The target is a bacterial protein containing a CENP-V/GFA domain, and the binder is an antibody Fv that sits across its strands and neighbouring loops.

Target sequence: MALLTHRGSCHCGAVRFEVDADLEAGTLRCNCSICRKTRAWLALVPADRFRLLAGEEMLADYRFGPGRIRHRFCRSCGVRPFGMSTDGRSVAVQITCLDDLSPEQLAALPIVYVDGANDRFDRPPALTSWL

Starting Fv: VH: EVQLVQSGAEVKKPGASVKVSCKASGYKFTDGNIYWVRQAPGQGLEWIGEINPETDYTNFNEKFKSRATLTVDTSTSTAYLELSSLRSEDTAVYYCARDYRGHYWGQGTLVTVSS VL: DIQMTQSPSSLSASVGDRVTITCKASQNVFAFLAWFQQKPGKAPKGLIYSATLLQSGVPSRFSGSGSGTDFTLTISSLQPEDFATYYCQQLFGYPFTFGQGTKVEIK

Co-folded model of the target and the binder:
């Protein structure tokens, strides 16, 4: 129940960041088209709680559809450590890119499942076992 | 300092349209969305919709989607709300606001709809 | 729509009192919550954004806390200029709804 600073990185370490988050307030898994391919497990935070520490030059952007999210990938290792809203409001951080969490801590995090495939962020999808 | 200055009060008849302007200054206009809120006399705040001034992408409260149009003119740093098919229940103060590392509000524009 | 319920609807307090206003969301809004102050005849003024961050120019006696569904605005020592109506707003899911407001009256 505490706002904590977490450090994270891509796999090769070229992209490094910090985020202030209360992970016990909830994490997010979504079944939308890109989230199923990236295996997204997200901490959704206001943008002012996120700080890129290194690797801006290694990040590529991917946008699709209405272009609301910049999906940021490391062009060296291919990992997407976070996405940023184009309106500057939010950052979605990949939980498994946080370097300071043990497997036991990861396993204990509360997950909010959302049916993003149907644009329903107010309800879980029917099937969650594969998310 | 961030300032949002709105156009003056309007009196309209039912069925007409109104266009309220919101001129921004003191910041980079494409930083953050401009959103619109109304407040009927003695009532709370009701979110109408927003526009991203960089992309022109809009999101609306479904209540207003068929009658509201949001636009921006980046050359003048001005946002516009147009509300059509006005009814008496549309009488309210209309605010523009900016959401970027805080919330900054215009002074409001009273729109009165009466026969 | 995400409903935002404020408690109490109104309160009276003396100068120097600690005032606490709560806002409950009908579903998880994470940290996407703002607090506003509105005085009669005036536009709302931003106080707190991202649930806990004090907006520039706002006195440090105002603070925000919470995440998820339960949020609190605290005024640590009420001043005469703080009588107003206070609103919360969630910025997670469209439409970005407001609470019904809490009127703070100074005794």
């Amino acid at each position: 129940m505490a706002l904590l600073t977490h450090r994270g990185s891509c796999h090769c370490g070229a992209v490094r960041f910090e985020v202030d988050a209360d992970l016990e307030a909830g994490t997010l898994r979504c079944n939308c088209s890109i989230c199923r391919k990236t295996r997204a497990w997200l901490a959704l935070v206001p943008a002012d709680r996120f700080r890129l520490l290194a690797g801006e030059e290694m990040l590529a952007d991917y946008r699709f559809g209405p272009g609301r999210i910049r999906h940021r990938f490391c062009r060296s290792c291919g990992v997407r450590p976070f996405g940023m809203s184009t309106d500057g409001r939010s950052v979605a951080v990949q939980i498994t890119c946080l370097d300071d969490l043990s497997p036991e801590q990861l396993a204990a995090l509360p997950i909010v499942y959302v049916d993003g495939a149907n644009d329903r962020f107010d309800r879980p999808p029917a099937l969650t076992s594969w998310l | 300092e961030v300032q949002l200055v709105q156009s003056g009060a309007e009196v309209k008849k039912p069925g007409a349209s109104v266009k309220v302007s919101c001129k921004a200054s003191g910041y980079k206009f494409t930083d953050g969305n401009i959103y619109w809120v109304r407040q009927a006399p003695g009532q709370g705040l009701e979110w109408i919709g927003e526009i991203n001034p960089e992309t022109d992408y809009t999101n609306f409260n479904e209540k207003f989607k068929s009658r509201a149009t949001l636009t921006v003119d980046t050359s003048t740093s001005t946002a516009y709300l147009e509300l059509s098919s006005l009814r008496s229940e549309d009488t309210a103060v209309y605010y523009c606001a900016r959401d970027y590392r805080g919330h900054y509000w215009g002074q409001g524009t009273l729109v009165t709809v009466s026969s | 729509d995400i409903q935002m319920t404020q408690s109490p609807s109104s309160l009276s307090a003396s100068v120097g009192d600690r005032v606490t206003i709560t806002c409950k969301a009908s579903q998880n809004v994470f940290a996407f919550l703002a607090w506003f102050q509105q005085k009669p005849g005036k536009a709302p003024k931003g106080l707190i954004y991202s649930a806990t961050l004090l907006q520039s120019g706002v006195p440090s006696r105002f603070s925000g806390s919470g995440s998820g569904t339960d949020f609190t605005l605290t005024i640590s020592s009420l001043q005469p200029e703080d009588f107003a109506t206070y609103y919360c707003q969630q910025l997670f899911g469209y439409p970005f709804t407001f609470g019904q407001g809490t009127k703070v009256e100074i005794k």

The site has a nonpolar patch, formed by the target's Leu28, Leu44, Val45 and Pro46, which the light chain covers. Around it lie the target's charged Asp48, Arg49, Arg68, Asp87, Arg89 and Asp122. Residues are numbered sequentially along each chain, without an antibody numbering scheme.

All structures here are computed, and every binding outcome is a prediction drawn from them, with nothing measured. Each candidate is built on and compared with the reference, the best design up to that point, initially the starting Fv.

## Candidate 1

Changing light-chain leucine 53 to arginine and phenylalanine 92 to tyrosine gives a large predicted loss. In the reference, Leu53 rests against the target's Asp48 and Phe92 against its Leu44. The candidate has no reliable modelled placement, so its contacts are unknown. A hydroxyl beside nonpolar Leu44 could be costly, but the two changes cannot be separated.

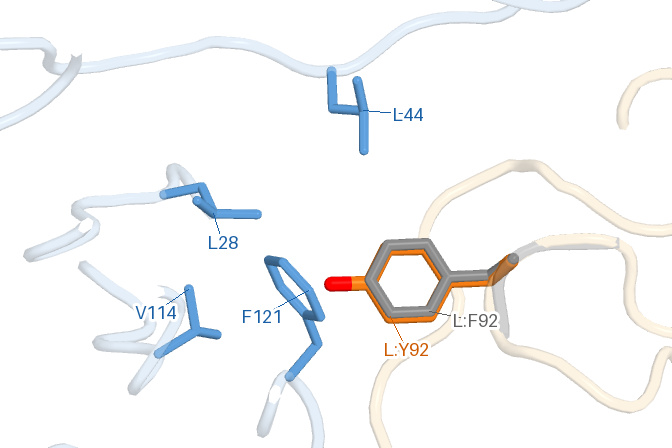
Light-chain phenylalanine 92 to tyrosine, overlaid on the reference pose, with the old side chain gray, the new one orange and the target's Leu28, Leu44, Val114 and Phe121 blue. Here and below, any dashes link polar atoms that lie close in one sampled model; the discussion ignores those that don't recur across predictions.

## Candidate 2

Heavy-chain glycine 32 to alanine, with light-chain phenylalanine 32 to tyrosine, brings a steep predicted loss. Gly32 only grazes the target's Asp87, whereas Phe32 nestles among its Leu44, Val45, Pro46, Arg89 and Ser90. The complex cannot be modelled with confidence. So enclosed a ring may have no room for a hydroxyl, though the alanine could also disturb its own loop.

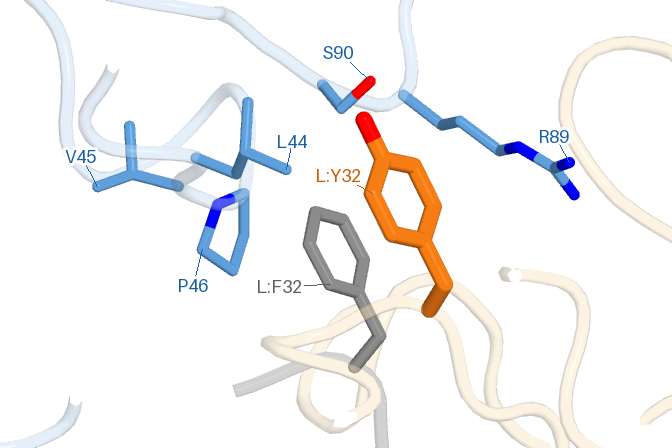
Light-chain phenylalanine 32 to tyrosine, with the target's Leu44, Val45, Pro46, Arg89 and Ser90.

## Candidate 3

Light-chain phenylalanine 92 to tyrosine and tyrosine 94 to methionine together produce a large predicted loss. Tyr92 still lies against the target's Leu44. Met94 does not keep the old tyrosine's faint contact with the target's Arg89, and light-chain Phe96 also loses that arginine. Weaker packing around Arg89 may contribute, as may the new hydroxyl.

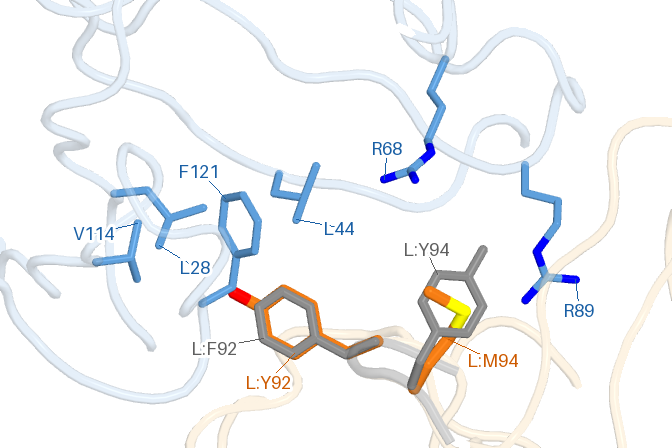
Light-chain phenylalanine 92 to tyrosine and tyrosine 94 to methionine, with target residues including Leu44, Arg68 and Arg89.

## Candidate 4

With heavy-chain tyrosine 100 to aspartate and light-chain glutamine 27 to leucine, the result is a predicted loss. Asp100 presses against the target's Asp87, which the tyrosine only brushed, bringing two acids together. Leu27 keeps the glutamine's contact with the target's Asp122 but offers it no polar group. Either mismatch could be responsible.

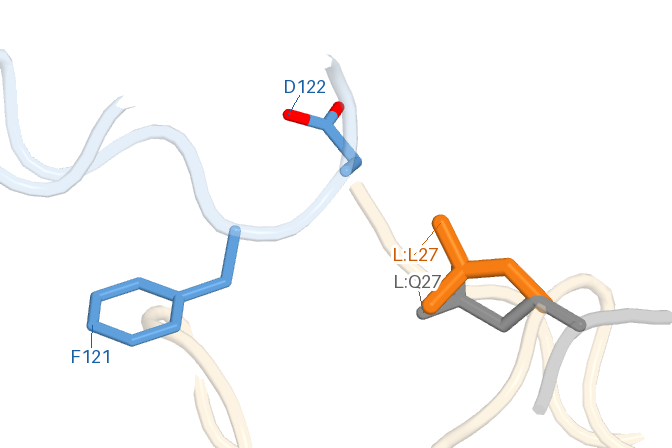
Light-chain glutamine 27 to leucine, beside the target's Phe121 and Asp122.

## Candidate 5

Heavy-chain aspartate 99 to tryptophan plus light-chain alanine 31 to phenylalanine leads to a heavy predicted loss. Asp99 forms a salt bridge with the target's Arg89, which tryptophan cannot do, and little Ala31 sits against the target's Pro46, where a ring may not fit. Both explanations are inferences, since no dependable pose emerges.

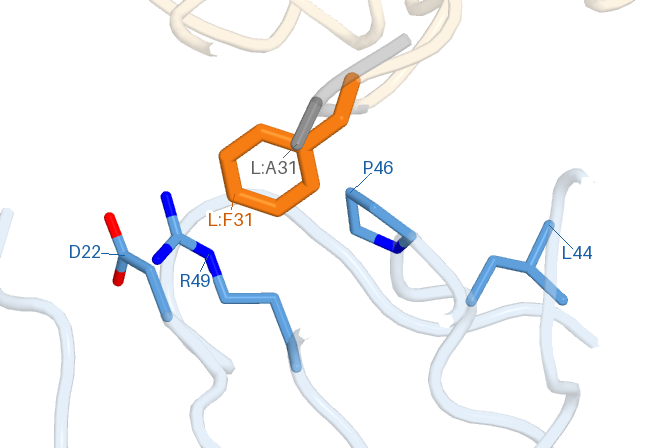
Light-chain alanine 31 to phenylalanine, with the target's Asp22, Leu44, Pro46 and Arg49.

## Candidate 6

This candidate combines heavy-chain tyrosine 57 to aspartate with light-chain leucine 53 to arginine and phenylalanine 92 to tyrosine, for a large predicted loss. Tyr57 lies against the target's Pro66 and Arg68 and hydrogen-bonds to the latter. The new placement is uncertain. The two light-chain changes already fare badly in candidate 1, so little can be learned about the aspartate.

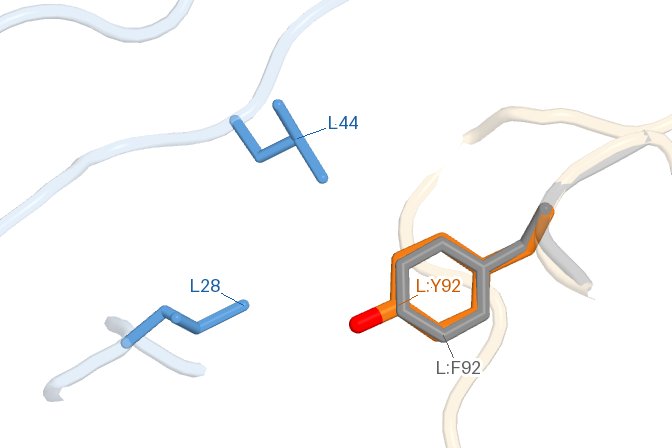
Light-chain phenylalanine 92 to tyrosine, overlaid on the reference pose near the target's Leu28 and Leu44.

## Candidate 7

Light-chain phenylalanine 30 to aspartate and alanine 31 to tyrosine result in a sharp predicted loss. Phe30 covers the target's Gly26 and Leu28, while Ala31 meets its Pro46. The model finds no convincing arrangement. Plausibly, a charge suits this nonpolar surface poorly and the tyrosine crowds the proline.

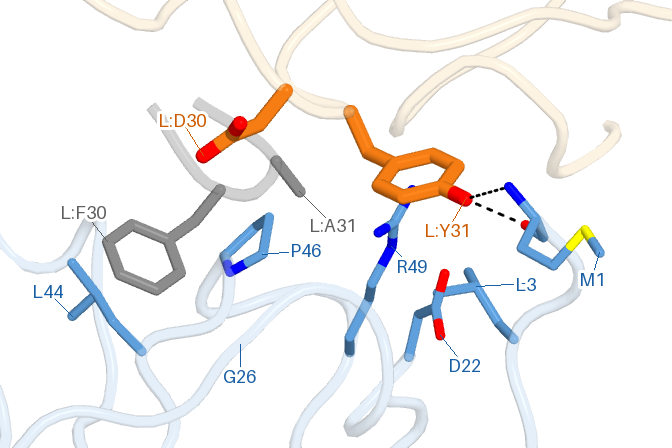
Light-chain phenylalanine 30 to aspartate and alanine 31 to tyrosine, with target residues including Gly26, Leu44 and Pro46.

## Candidate 8

Three light-chain changes, tyrosine 49 to aspartate, serine 50 to aspartate and phenylalanine 92 to leucine, add up to a predicted loss. Asp49 loses the tyrosine's slight contact with the target's Asp48, which may repel both new acids. Asp50 stays against the target's Pro46 but lacks the backbone hydrogen bond to its Arg49, and Leu92 hardly reaches its Leu44. Elsewhere some contacts form, but others with the target's Asp48, Arg68 and Arg89 disappear.

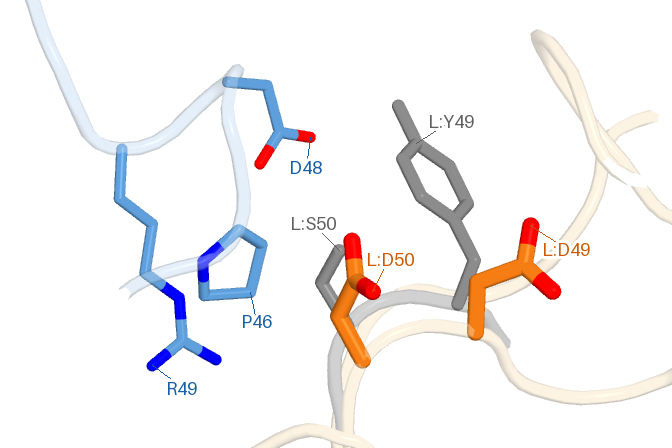
Light-chain tyrosine 49 to aspartate and serine 50 to aspartate, with the target's Pro46, Asp48 and Arg49.

## Candidate 9

Changing light-chain phenylalanine 30 to aspartate, serine 50 to asparagine and phenylalanine 96 to arginine causes a large predicted loss. In the reference these residues meet the target's Leu28, Pro46 and Arg89, respectively. Without a trustworthy pose the cause is unclear, but the changes strip two rings from the interface and may set Arg96 against another positive charge.

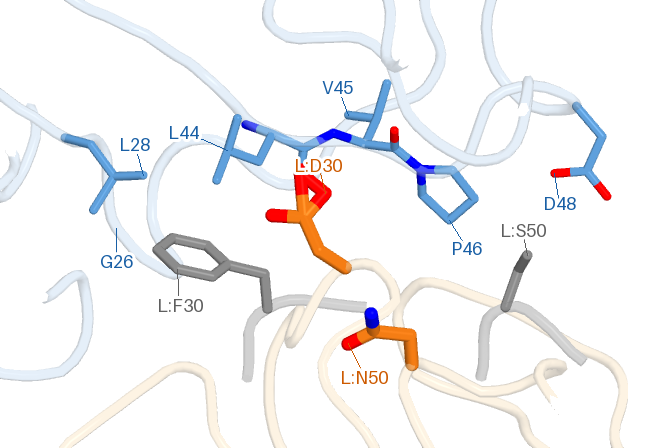
Light-chain phenylalanine 30 to aspartate and serine 50 to asparagine, with target residues including Gly26, Leu28, Pro46 and Asp48.

## Candidate 10

Heavy-chain tyrosine 57 to aspartate and aspartate 99 to glutamate yield a predicted gain. Asp57 gives up the target's Pro66 but turns the hydrogen bond with its Arg68 into a salt bridge. The longer Glu99 keeps the salt bridge to the target's Arg89 and now also packs against it. Heavy-chain Asn33 adds a hydrogen bond to the target's Asp87. Better pairing with the two arginines probably helps, and both changes enter the new reference.

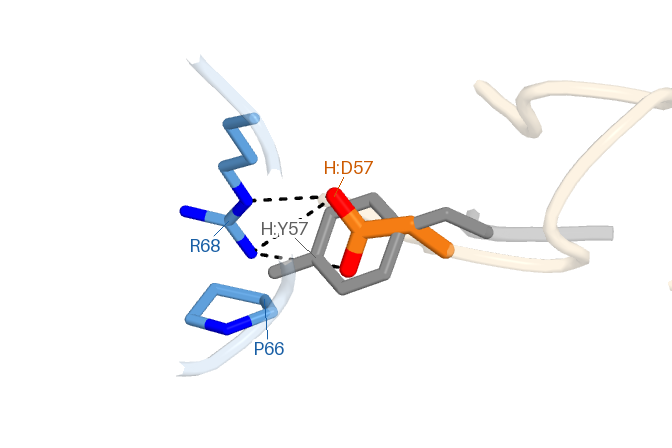
Heavy-chain tyrosine 57 to aspartate, beside the target's Pro66 and Arg68.

## Candidate 11

Heavy-chain asparagine 52 to aspartate, together with light-chain asparagine 28 to phenylalanine and serine 50 to isoleucine, gives a severe predicted loss. Asn28 hydrogen-bonds to the backbone of the target's Ala25, which a phenylalanine side chain cannot do. Isoleucine adds bulk by the target's Pro46, and Asp52 would put an acid near its Asp87. The pose is too uncertain to tell which matters.

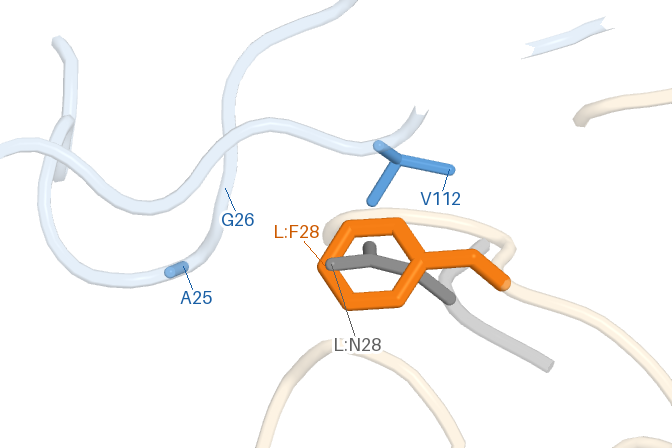
Light-chain asparagine 28 to phenylalanine, with the target's Ala25, Gly26 and Val112.

## Candidate 12

Pairing heavy-chain glycine 32 to alanine with light-chain phenylalanine 30 to proline produces a large predicted loss. In this reference, Phe30 spans the target's Gly26, Thr27, Leu28 and Val112. No firm placement is found. Proline would cover less surface and could reshape the loop, although the alanine, also present in candidate 2, remains a suspect.

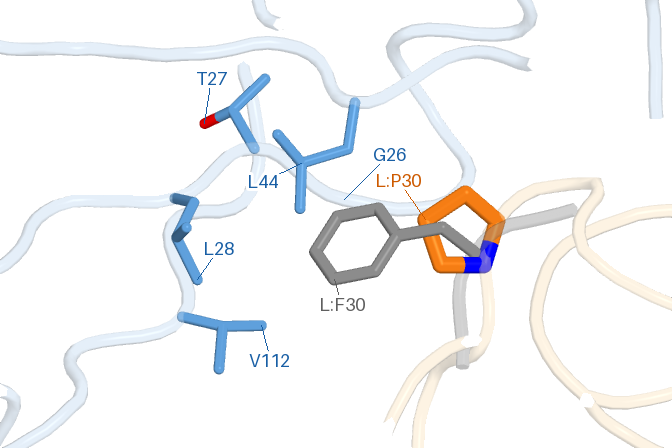
Light-chain phenylalanine 30 to proline, with the target's Gly26, Thr27, Leu28, Leu44 and Val112.

## Candidate 13

For light-chain phenylalanine 32 to proline and phenylalanine 92 to serine, the predicted loss is large. Both rings lie on the target's Leu44, with Phe32 extending to its Val45 and Pro46, and Phe92 to its Phe121. The candidate cannot be placed reliably, perhaps because the small replacements leave much of that patch uncovered.

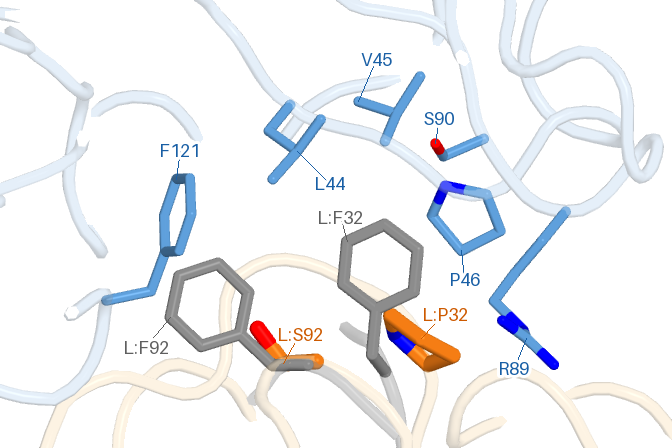
Light-chain phenylalanine 32 to proline and phenylalanine 92 to serine, overlaid on the reference pose by target residues including Leu44, Pro46 and Phe121.

## Candidate 14

Heavy-chain asparagine 33 to isoleucine and asparagine 52 to phenylalanine, with light-chain leucine 53 to arginine, bring a predicted gain. Ile33 loses the hydrogen bond to the target's Asp87 but stays against it, and Phe52 packs there where asparagine scarcely reached. Arg53 forms a salt bridge with the target's Asp48, while light-chain Thr52 loses its hydrogen bond to the target's Arg49. Fuller packing and the new charge pair may both help, and all three changes carry forward.

Arg53 is thus acceptable in this setting. That shifts suspicion in candidates 1 and 6 toward light-chain Tyr92, which they share with candidate 3.

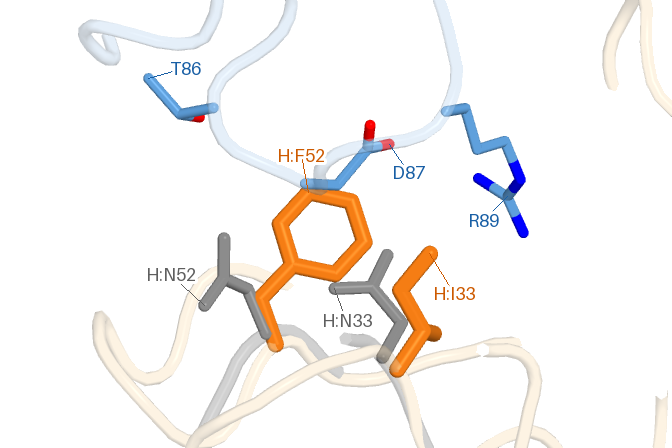
Heavy-chain asparagine 33 to isoleucine and asparagine 52 to phenylalanine, with the target's Thr86, Asp87 and Arg89.

## Candidate 15

Heavy-chain phenylalanine 52 to arginine and light-chain asparagine 28 to tyrosine give a large predicted loss. Arg52 touches the target's Asp87 without forming a salt bridge, and Tyr28 retains the contacts with its Ala25 and Val112. These local contacts hardly explain the result. The interface does shift elsewhere, notably losing the salt bridge from heavy-chain Asp57 to the target's Arg68.

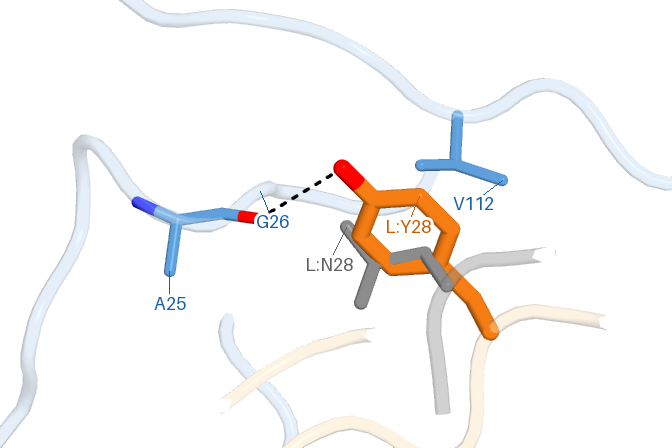
Light-chain asparagine 28 to tyrosine, with the target's Ala25, Gly26 and Val112.

## Candidate 16

Changing heavy-chain glutamate 50 to tyrosine and light-chain glycine 93 to leucine results in a predicted gain. Glu50 had a salt bridge to the target's Arg89 but sat close to its like-charged Asp87, and Tyr50 removes both interactions. Leu93 packs against the target's Phe121 and Asp122, where glycine had only a glancing contact with Phe121. Hydrogen bonds form to the target's Asp48 and Arg89, while others to its Arg68 and Asp122 vanish. Relieved repulsion and added packing plausibly outweigh the costs, and both changes are kept.

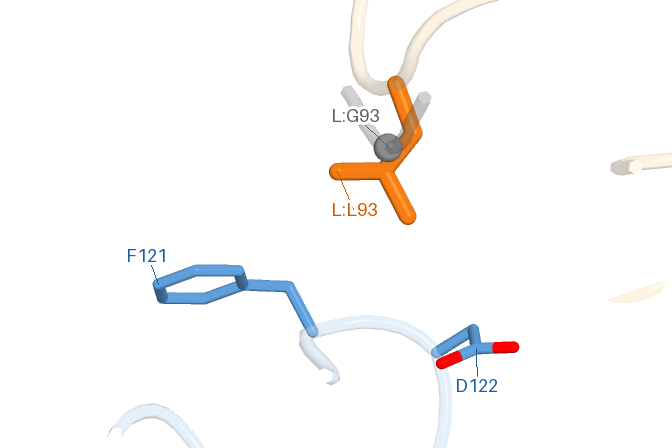
Light-chain glycine 93 to leucine, beside the target's Phe121 and Asp122.

## The final design

Candidate 16 is the best overall, with a confidently modelled interface and a large predicted gain over the start. It carries heavy-chain Ile33, Tyr50, Phe52, Asp57 and Glu99, and light-chain Arg53 and Leu93.

Final Fv: VH: EVQLVQSGAEVKKPGASVKVSCKASGYKFTDGIIYWVRQAPGQGLEWIGYIFPETDDTNFNEKFKSRATLTVDTSTSTAYLELSSLRSEDTAVYYCAREYRGHYWGQGTLVTVSS VL: DIQMTQSPSSLSASVGDRVTITCKASQNVFAFLAWFQQKPGKAPKGLIYSATRLQSGVPSRFSGSGSGTDFTLTISSLQPEDFATYYCQQLFLYPFTFGQGTKVEIK

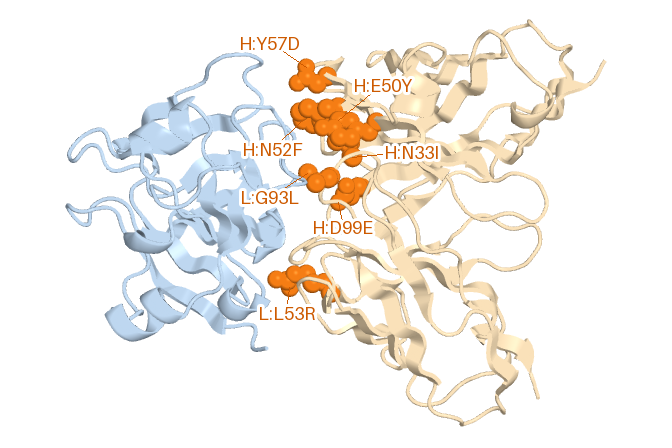
The final complex, with the target pale blue, the binder pale orange and the side chains that differ from the start as orange spheres.

## What the target wants

Because the changes come in groups, preferences at single positions are inferences. The predictions favor phenylalanines at light-chain 30, 32 and 92 over the target's nonpolar patch, and small light-chain Ala31 and Ser50 against its Pro46. At the edges, they favor light-chain Asn28 by the target's Ala25 and light-chain Leu93 on its Phe121.

Among the charged residues, they favor heavy-chain Glu99 and light-chain Phe96 at the target's Arg89, light-chain Arg53 at its Asp48, and uncharged packing from heavy-chain Ile33 and Phe52 on its Asp87 loop. Heavy-chain Asp57 is retained, though its pairing with the target's Arg68 is not among the final model's main contacts.

The predictions argue against acids near the target's Asp48 or Asp87, bulky residues beside its Pro46, and replacement of the three central phenylalanines, even by tyrosine at light-chain 32 or 92.